# Minibinder design against a leucine-rich repeat protein

The target is a leucine-rich repeat domain-containing protein from Portibacter lacus.

Target sequence: MINTKSNLNYIKTLVLDTKVTCEDLRKLCDLSFFQNLEYLLFYNLECKEIPDNFTMLTKLEKLIVNSSDLDHLPTEILSLPSLKHLQFDVMDYQTYEGEIPASCKIEEIEFQSTPVKDLGNLVNISTLKSVGIEDPSSLNNTNENINLVVH

Starting binder: MSKLFKVFDAILDALKEKDIEKAKKIAEIYGLKLEEVEDKVEVYDEEGNKLVVFDLKKISKGNRKDITLYIKNLKYDRRR

Predicted starting complex, target first:
């Protein structure tokens, strides 16, 4: 029985240095300590559709996702109320054309080894201050209020 | 998944009390091997695969009680 005396609740930073599938992630997201994380890093996320219980990570402030399976920016991530820094590594990014959730407070988005040709509706994130990309000359749209950081 | 993290919780309880020998005995009950390396505790399965690393730097220095956890292998739960 996991209760208020669990020592797992002291874990605020988790590094998943192994393959994580959709099934693994759904099971992890049901754990109370996982929902209490502030920093989360996936070295190898092999999940195309982020499970809907990922939205339970309401205290998450920084997320780094290394995933060649992920080809879209999930609304489950954009809707996280405390998320400020989001980084994608090795993602087959497709332009985000969805709405920006009202809860989105992202300030920085970083794309590492992830070609980006168009920011799409990400420019509408009112809190967004910077976007890190490797080649800004290839971008079709920008917002002058967003600082482009070249990597 | 929950079975592995219940074991980790029991290990952390002993480590929080700075009782490394108790933590090793808990690991042994579950067929695991626990090694202390500086401010880190590494837990291995019976085949020698590293399962998890607990970074206890903040606890051992008496500051915050935040723990950084590195999951190196999820196979333990998958075999069930």
């Amino acid at each position: 029985m996991i209760n208020t005396k669990s020592n797992l609740n002291y874990i605020k930073t988790l590094v998943l240095d192994t393959k994580v599938t959709c099934e693994d992630l759904r099971k992890l997201c049901d754990l109370s300590f996982f929902q209490n994380l502030e920093y989360l890093l996936f070295y190898n996320l092999e999940c195309k559709e982020i499970p809907d219980n990922f939205t339970m990570l309401t205290k998450l402030e920084k997320l780094i996702v290394n995933s060649s399976d992920l080809d879209h920016l999930p609304t489950e991530i954009l809707s996280l109320p405390s998320l400020k820094h989001l980084q994608f590594d090795v993602m087959d990014y497709q332009t985000y054309e969805g709405e920006i959730p009202a809860s989105c407070k992202i300030e920085e988005i970083e794309f590492q080894s992830t070609p980006v040709k168009d920011l799409g509706n990400l420019v509408n994130i009112s809190t967004l201050k910077s976007v890190g990309i490797e080649d800004p000359s290839s971008l079709n749209n920008t917002n002058e209020n967003i600082n482009l950081v070249v990597h | 998944m929950s079975k592995l993290f219940k074991v980790f919780d029991a290990i952390l309880d002993a480590l929080k009390e700075k009782d490394i020998e108790k933590a090793k005995k808990i690991a042994e009950i579950y067929g695991l091997k626990l090694e202390e390396v500086e401010d880190k505790v590494e837990v291995y399965d019976e085949e020698g695969n590293k399962l998890v690393v607990f970074d206890l730097k903040k606890i051992s220095k008496g500051n915050r009680k935040d723990i950084t956890l590195y999951i190196k292998n999820l196979k333990y739960d998958r075999r069930r």

All structures and binding effects described here come from computation, not experiment.

1. After replacing binder Asp9 with Gln and Leu74 with Tyr, we predict much looser binding. In the starting design, Asp9 on helix 1 hydrogen-bonds to target Ser6 and the backbone of Asn7 and Leu8, while Leu74 on helix 4 rests against target Thr18 and Asp24. The larger side chains may fit poorly, but the variant has no reliable placement, and neither replacement can be singled out.

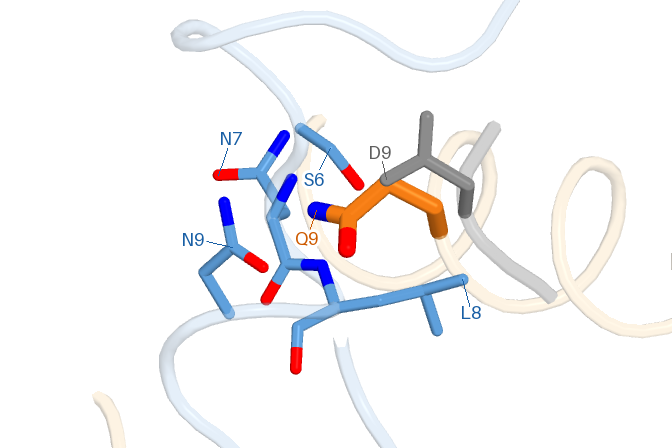
Asp9 to Gln is overlaid on the earlier pose, with the old side chain gray, the new one orange, and target Ser6, Asn7 and Leu8 blue. Only one of the repeated predictions is pictured each time, with dashes for its possible hydrogen bonds; the text goes by what most predictions agree on, which may be fewer bonds.

2. Engineered into the starting design, Met1 to Glu and Asp9 to Met greatly loosen predicted binding. Binder Met1 lies against target Asp24, Lys27 and Leu28, so a glutamate there might be repelled by the aspartate. Methionine at position 9 cannot reproduce the hydrogen bonds of Asp9. Both explanations are inferences, since the new arrangement is uncertain.

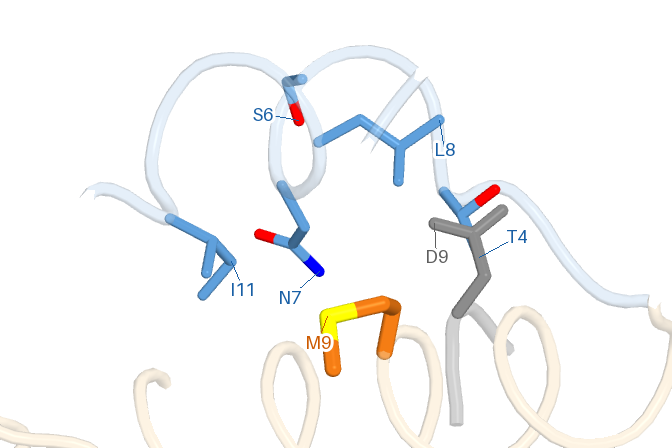
Asp9 to Met is shown beside target Ser6, Asn7 and Leu8.

3. Predicted affinity for Phe5 to Pro with Arg78 to Gln is severely compromised. Binder Phe5 covers a hydrophobic patch of target Leu28, Leu31 and Phe33, and Arg78 forms a salt bridge with target Asp24. Proline removes the aromatic ring and may distort helix 1, while glutamine removes the charge. No dependable complex emerges to show which matters more.

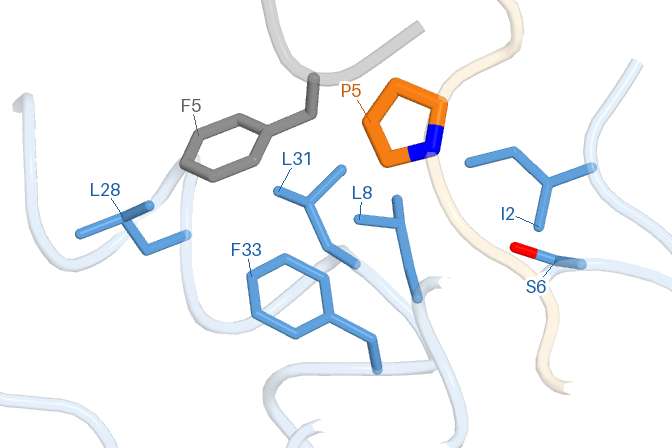
Phe5 to Pro is overlaid on the earlier pose near target Leu28, Leu31 and Phe33.

4. After Phe5 to Tyr and Tyr70 to Met, the binder is expected to bind far more loosely. Tyrosine brings a hydroxyl to the hydrophobic patch, where burying it could be costly. On binder strand 4, methionine replaces a ring that lies against target Val15. The variant's position is too uncertain to test either change against new contacts.

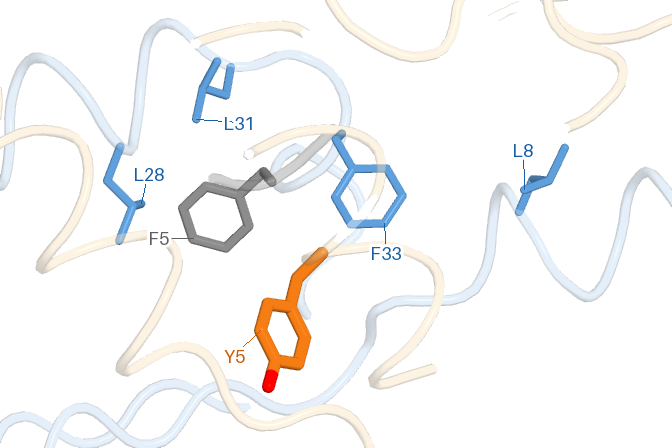
Phe5 to Tyr is shown among target Leu8, Leu28, Leu31 and Phe33.

5. Introduced together, Phe5 to Leu and Leu12 to Gly sharply weaken modelled binding. Leucine keeps position 5 hydrophobic but offers less surface. Glycine removes the side chain that meets target Asn7 and Leu8, and it tends to destabilize helices. Thinning this face of helix 1 may be why no clear binding mode remains.

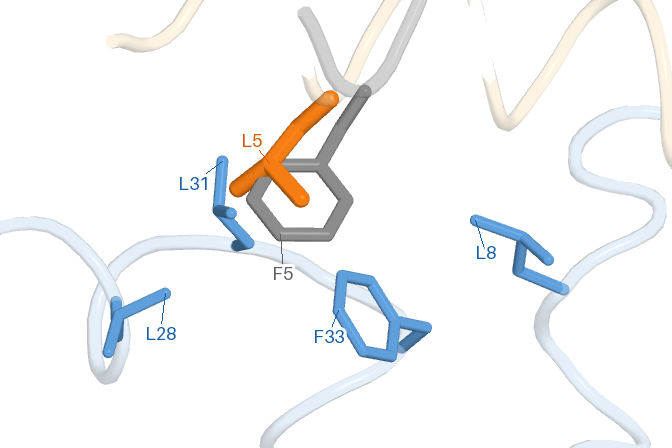
Phe5 to Leu is shown among target Leu8, Leu28, Leu31 and Phe33.

6. Computed affinity for Phe5 to Tyr with Ile71 to Lys is heavily compromised. Binder Ile71 pairs its backbone with target Val15 and Asp17 and sets its side chain against target Leu14 and Leu16. A charge probably suits those leucines poorly, although the variant cannot be placed reliably. Tyr5 now features in two large losses, but never alone. The starting design remains the best so far.

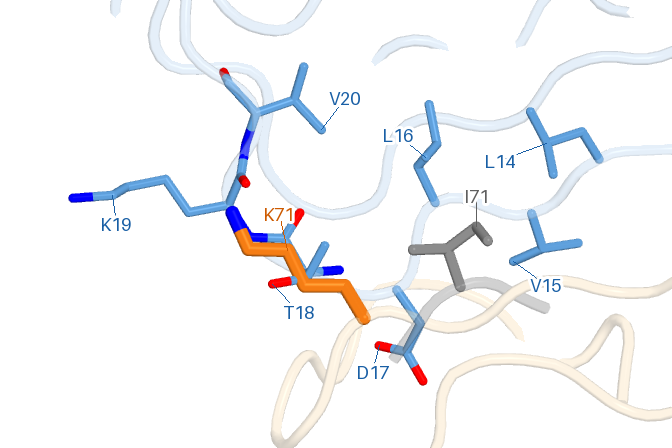
Ile71 to Lys is overlaid on the earlier pose beside target Leu14, Val15, Leu16 and Asp17.

7. After Lys16 to Ile and Lys72 to Leu, the binder is predicted to bind tighter. Ile16 gives up the lysine's hydrogen bonds to target Asn7 and Tyr10 but stays against the tyrosine, a reasonable partner for a nonpolar side chain. Leu72, in a loop, loses the salt bridge to target Asp17 and only grazes that residue and Thr18. Elsewhere, binder Ile67 gains a backbone hydrogen bond with target Thr13, Leu69 reaches target Phe34, and Asp9 trades its bonds to target Ser6 and Asn7 for contact with Phe33. This reseating may outweigh the lost polar interactions. Both replacements are carried forward.

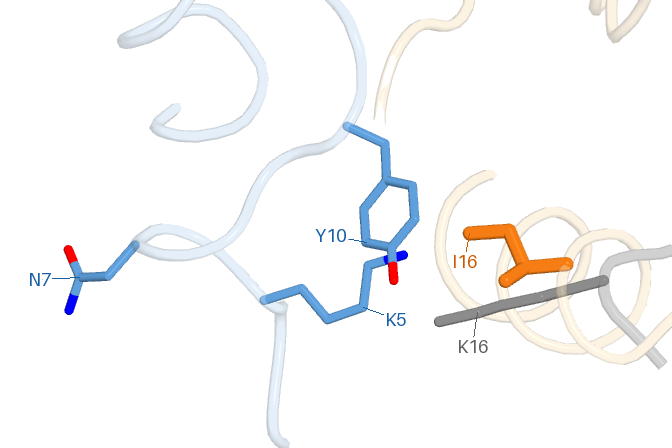
Lys16 to Ile is shown near target Lys5, Asn7 and Tyr10.

8. Engineered into the best design so far, Leu12 to Phe and Asp13 to Asn greatly loosen predicted binding. Binder Leu12 touches target Ile11 at this stage, whereas Phe12 meets target Asn7 and Leu8. Asn13 hydrogen-bonds to target Asn7, where Asp13 has no steady partner. Binder Met1 shifts from target Leu28 to Leu31, and Asp9 leaves target Phe33. These mixed changes do not explain so large a loss.

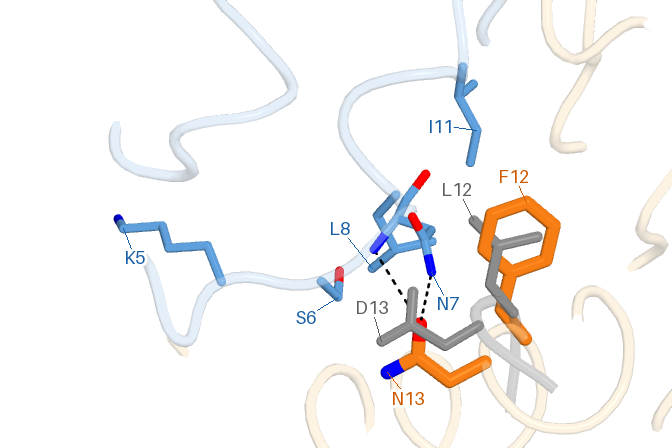
Leu12 to Phe and Asp13 to Asn are shown near target Asn7, Leu8 and Ile11.

9. Expected affinity for Glu21 to Ala with Thr68 to Ile is severely compromised. Binder Glu21, on helix 2, has no lasting contact with the target, so any effect there is probably indirect. Thr68 sits against target Thr13 on the paired strand, and isoleucine keeps its branching but loses its hydroxyl. Without a trustworthy complex, the cause stays open.

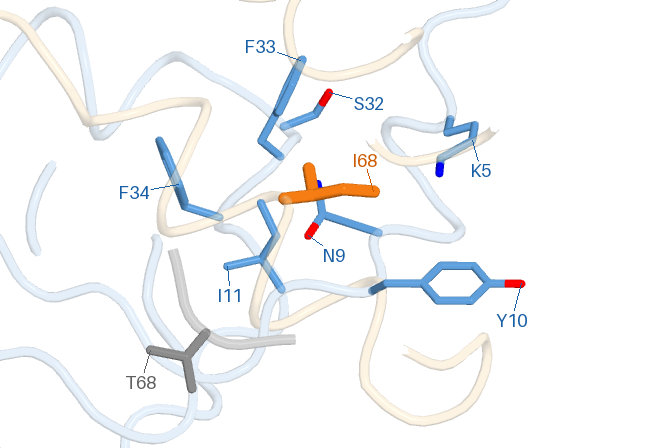
Thr68 to Ile is overlaid on the earlier pose, with target Tyr10, Ile11, Phe33 and Phe34 drawn.

10. After Asp9 to Val and Thr68 to Tyr, modelled binding is far looser. In the best design so far, Asp9 touches target Thr4 and Phe33. Valine is a poor helix former, and tyrosine may be too bulky beside target Thr13. The variant's placement is unresolved, though both replacements tried at position 68 are consistent with a preference for a small polar residue.

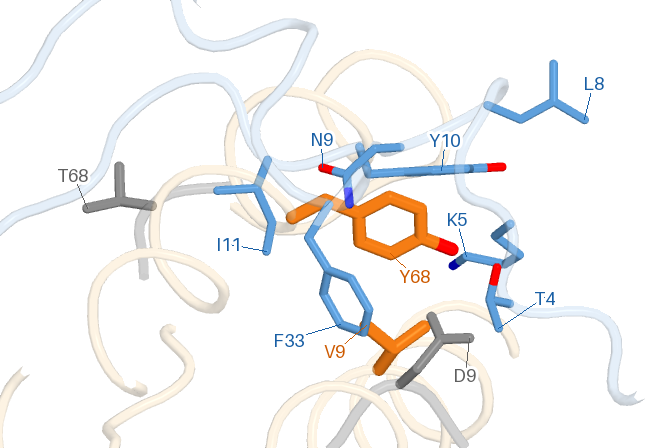
Thr68 to Tyr and Asp9 to Val are overlaid on the earlier pose, with target Thr4, Leu8, Tyr10 and Phe33 drawn.

11. Built into the best design so far, Asp13 to Glu and Ser60 to Leu tighten predicted binding. Neither original residue holds a steady target contact; Glu13 only brushes target Asn7, and Leu60 on helix 3 gains no partner. Nearby, binder Met1 gains target Leu31, Phe5 shifts from target Leu28 to Leu8, and Asp9 regains its hydrogen bond to target Ser6 while leaving Phe33. Binder Leu12 loses target Ile11. Both new residues favor helices more than the old ones, so the benefit may be indirect. Both are carried forward.

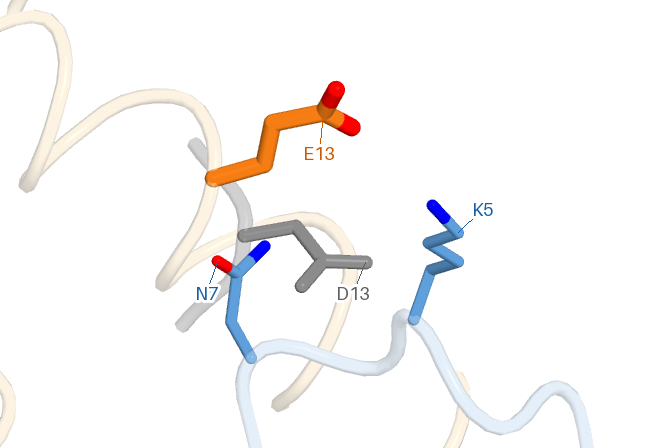
Asp13 to Glu is shown near target Lys5 and Asn7.

12. Predicted affinity for Leu69 to Ile with Leu74 to Ile is badly compromised. Binder Leu69 nestles among target Ile11, Leu14 and Phe33 while its backbone pairs with target Thr13 and Val15. Isoleucine branches closer to the backbone, which could spoil that fit or the contact of position 74 with target Thr18 and Asp24. Although hydrophobicity is preserved, no convincing complex results.

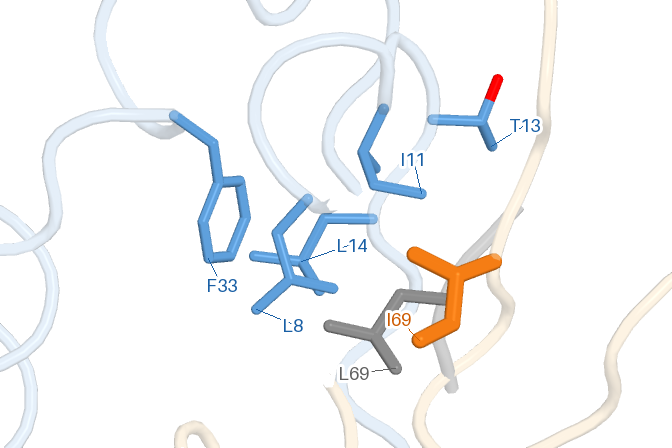
Leu69 to Ile is shown among target Ile11, Leu14 and Phe33.

13. After Ile67 to Val and Leu74 to Asn, the binder is expected to bind more loosely. Val67 keeps the backbone hydrogen bonds to target Tyr10 and Lys12 and still touches Tyr10 and Ile11. Asn74 lets go of target Thr18 and Asp24, and the salt bridge from binder Arg78 to that aspartate disappears. This suggests a loosened helix 4, but binder Ile59 also loses target Tyr10, so the valine may contribute.

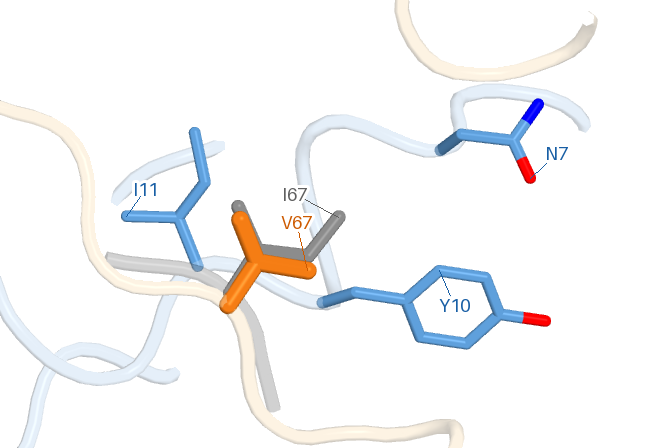
Ile67 to Val is shown beside target Asn7, Tyr10 and Ile11.

14. Introduced into the best design so far, Leu12 to Asn and Leu72 to Thr sharply weaken computed binding. Binder Leu12 lies against target Asn7 and Leu8, whereas Leu72 hardly reaches the target. Position 12 is therefore the likelier culprit, in line with the losses involving glycine and phenylalanine there, but the variant yields no reliable contacts to confirm it.

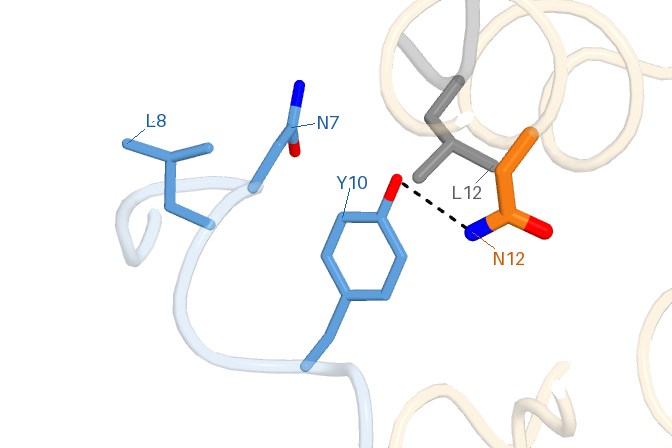
Leu12 to Asn is shown near target Asn7, Leu8 and Tyr10.

15. Modelled affinity for Ile59 to Glu with Lys65 to Glu is compromised. Both original binder residues touch target Tyr10. Glu65 keeps that contact and adds a salt bridge to target Lys12, but Glu59 disengages. Binder Ile67 also stops packing against the tyrosine, and Asp66 leaves target Lys12. Losing nonpolar cover around the tyrosine may cost more than the salt bridge and other new contacts return.

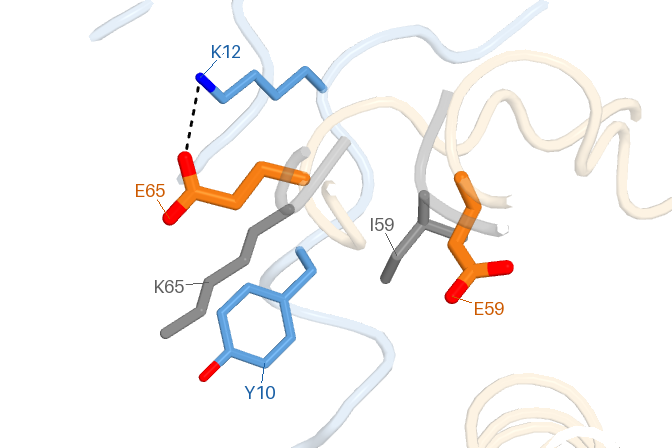
Lys65 to Glu and Ile59 to Glu are shown with target Tyr10 and Lys12.

16. After Asp66 to Gly and Leu69 to Phe, the binder is predicted to bind far more loosely. Glycine removes a side chain that touches target Lys12 and may make the loop before strand 4 too flexible. Phenylalanine may overfill the space among target Ile11, Leu14 and Phe33. The variant has no well-defined position, so both ideas remain tentative.

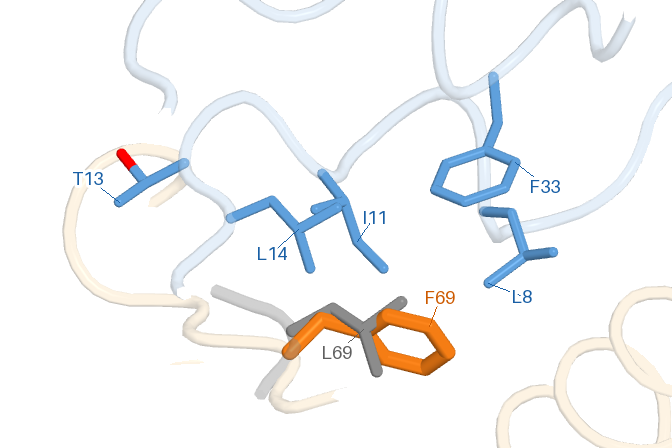
Leu69 to Phe is shown among target Ile11, Leu14 and Phe33.

The best design overall comes from trial 11 and carries Lys16 to Ile, Lys72 to Leu, Asp13 to Glu and Ser60 to Leu. It is predicted to bind far better than the starting design, with a confidently modelled interface.

Final binder: MSKLFKVFDAILEALIEKDIEKAKKIAEIYGLKLEEVEDKVEVYDEEGNKLVVFDLKKILKGNRKDITLYILNLKYDRRR

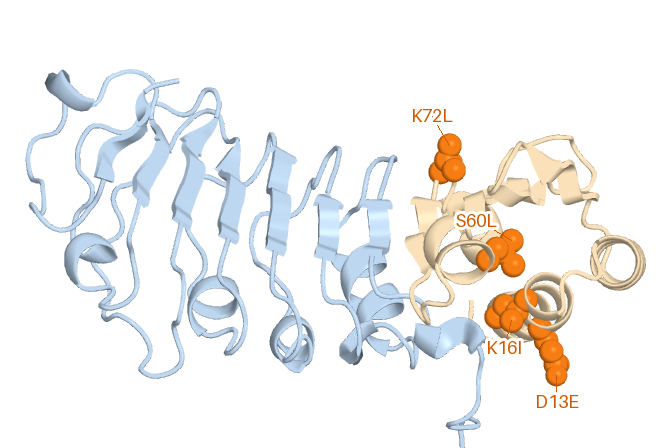
The final complex shows the target in pale blue and the binder in pale orange, with the side chains that differ from the start as orange spheres.

The predictions favor a binder whose strand 4 pairs with the target backbone from Tyr10 to Asp17, with binder Ile67, Leu69 and Ile71 supplying aliphatic side chains and Thr68 and Tyr70 between them. On helix 1, they favor Phe5 against the hydrophobic patch, Asp9 for hydrogen bonds around target Ser6, and leucine at position 12. Nonpolar binder residues at 16 and 59 cover target Tyr10. On helix 4, Leu74 provides packing, while Asp77 and Arg78 pair with target Lys27 and Asp24, respectively.

The predicted gains come from peripheral replacements that leave this core in place, and an extra hydrogen bond or salt bridge is no guarantee of improvement. The models argue against reshaping binder positions 5, 9, 12, 68 and 69, or putting polar or charged side chains at 59, 71 and 74. Because every replacement comes paired with another, each single-position preference remains an inference.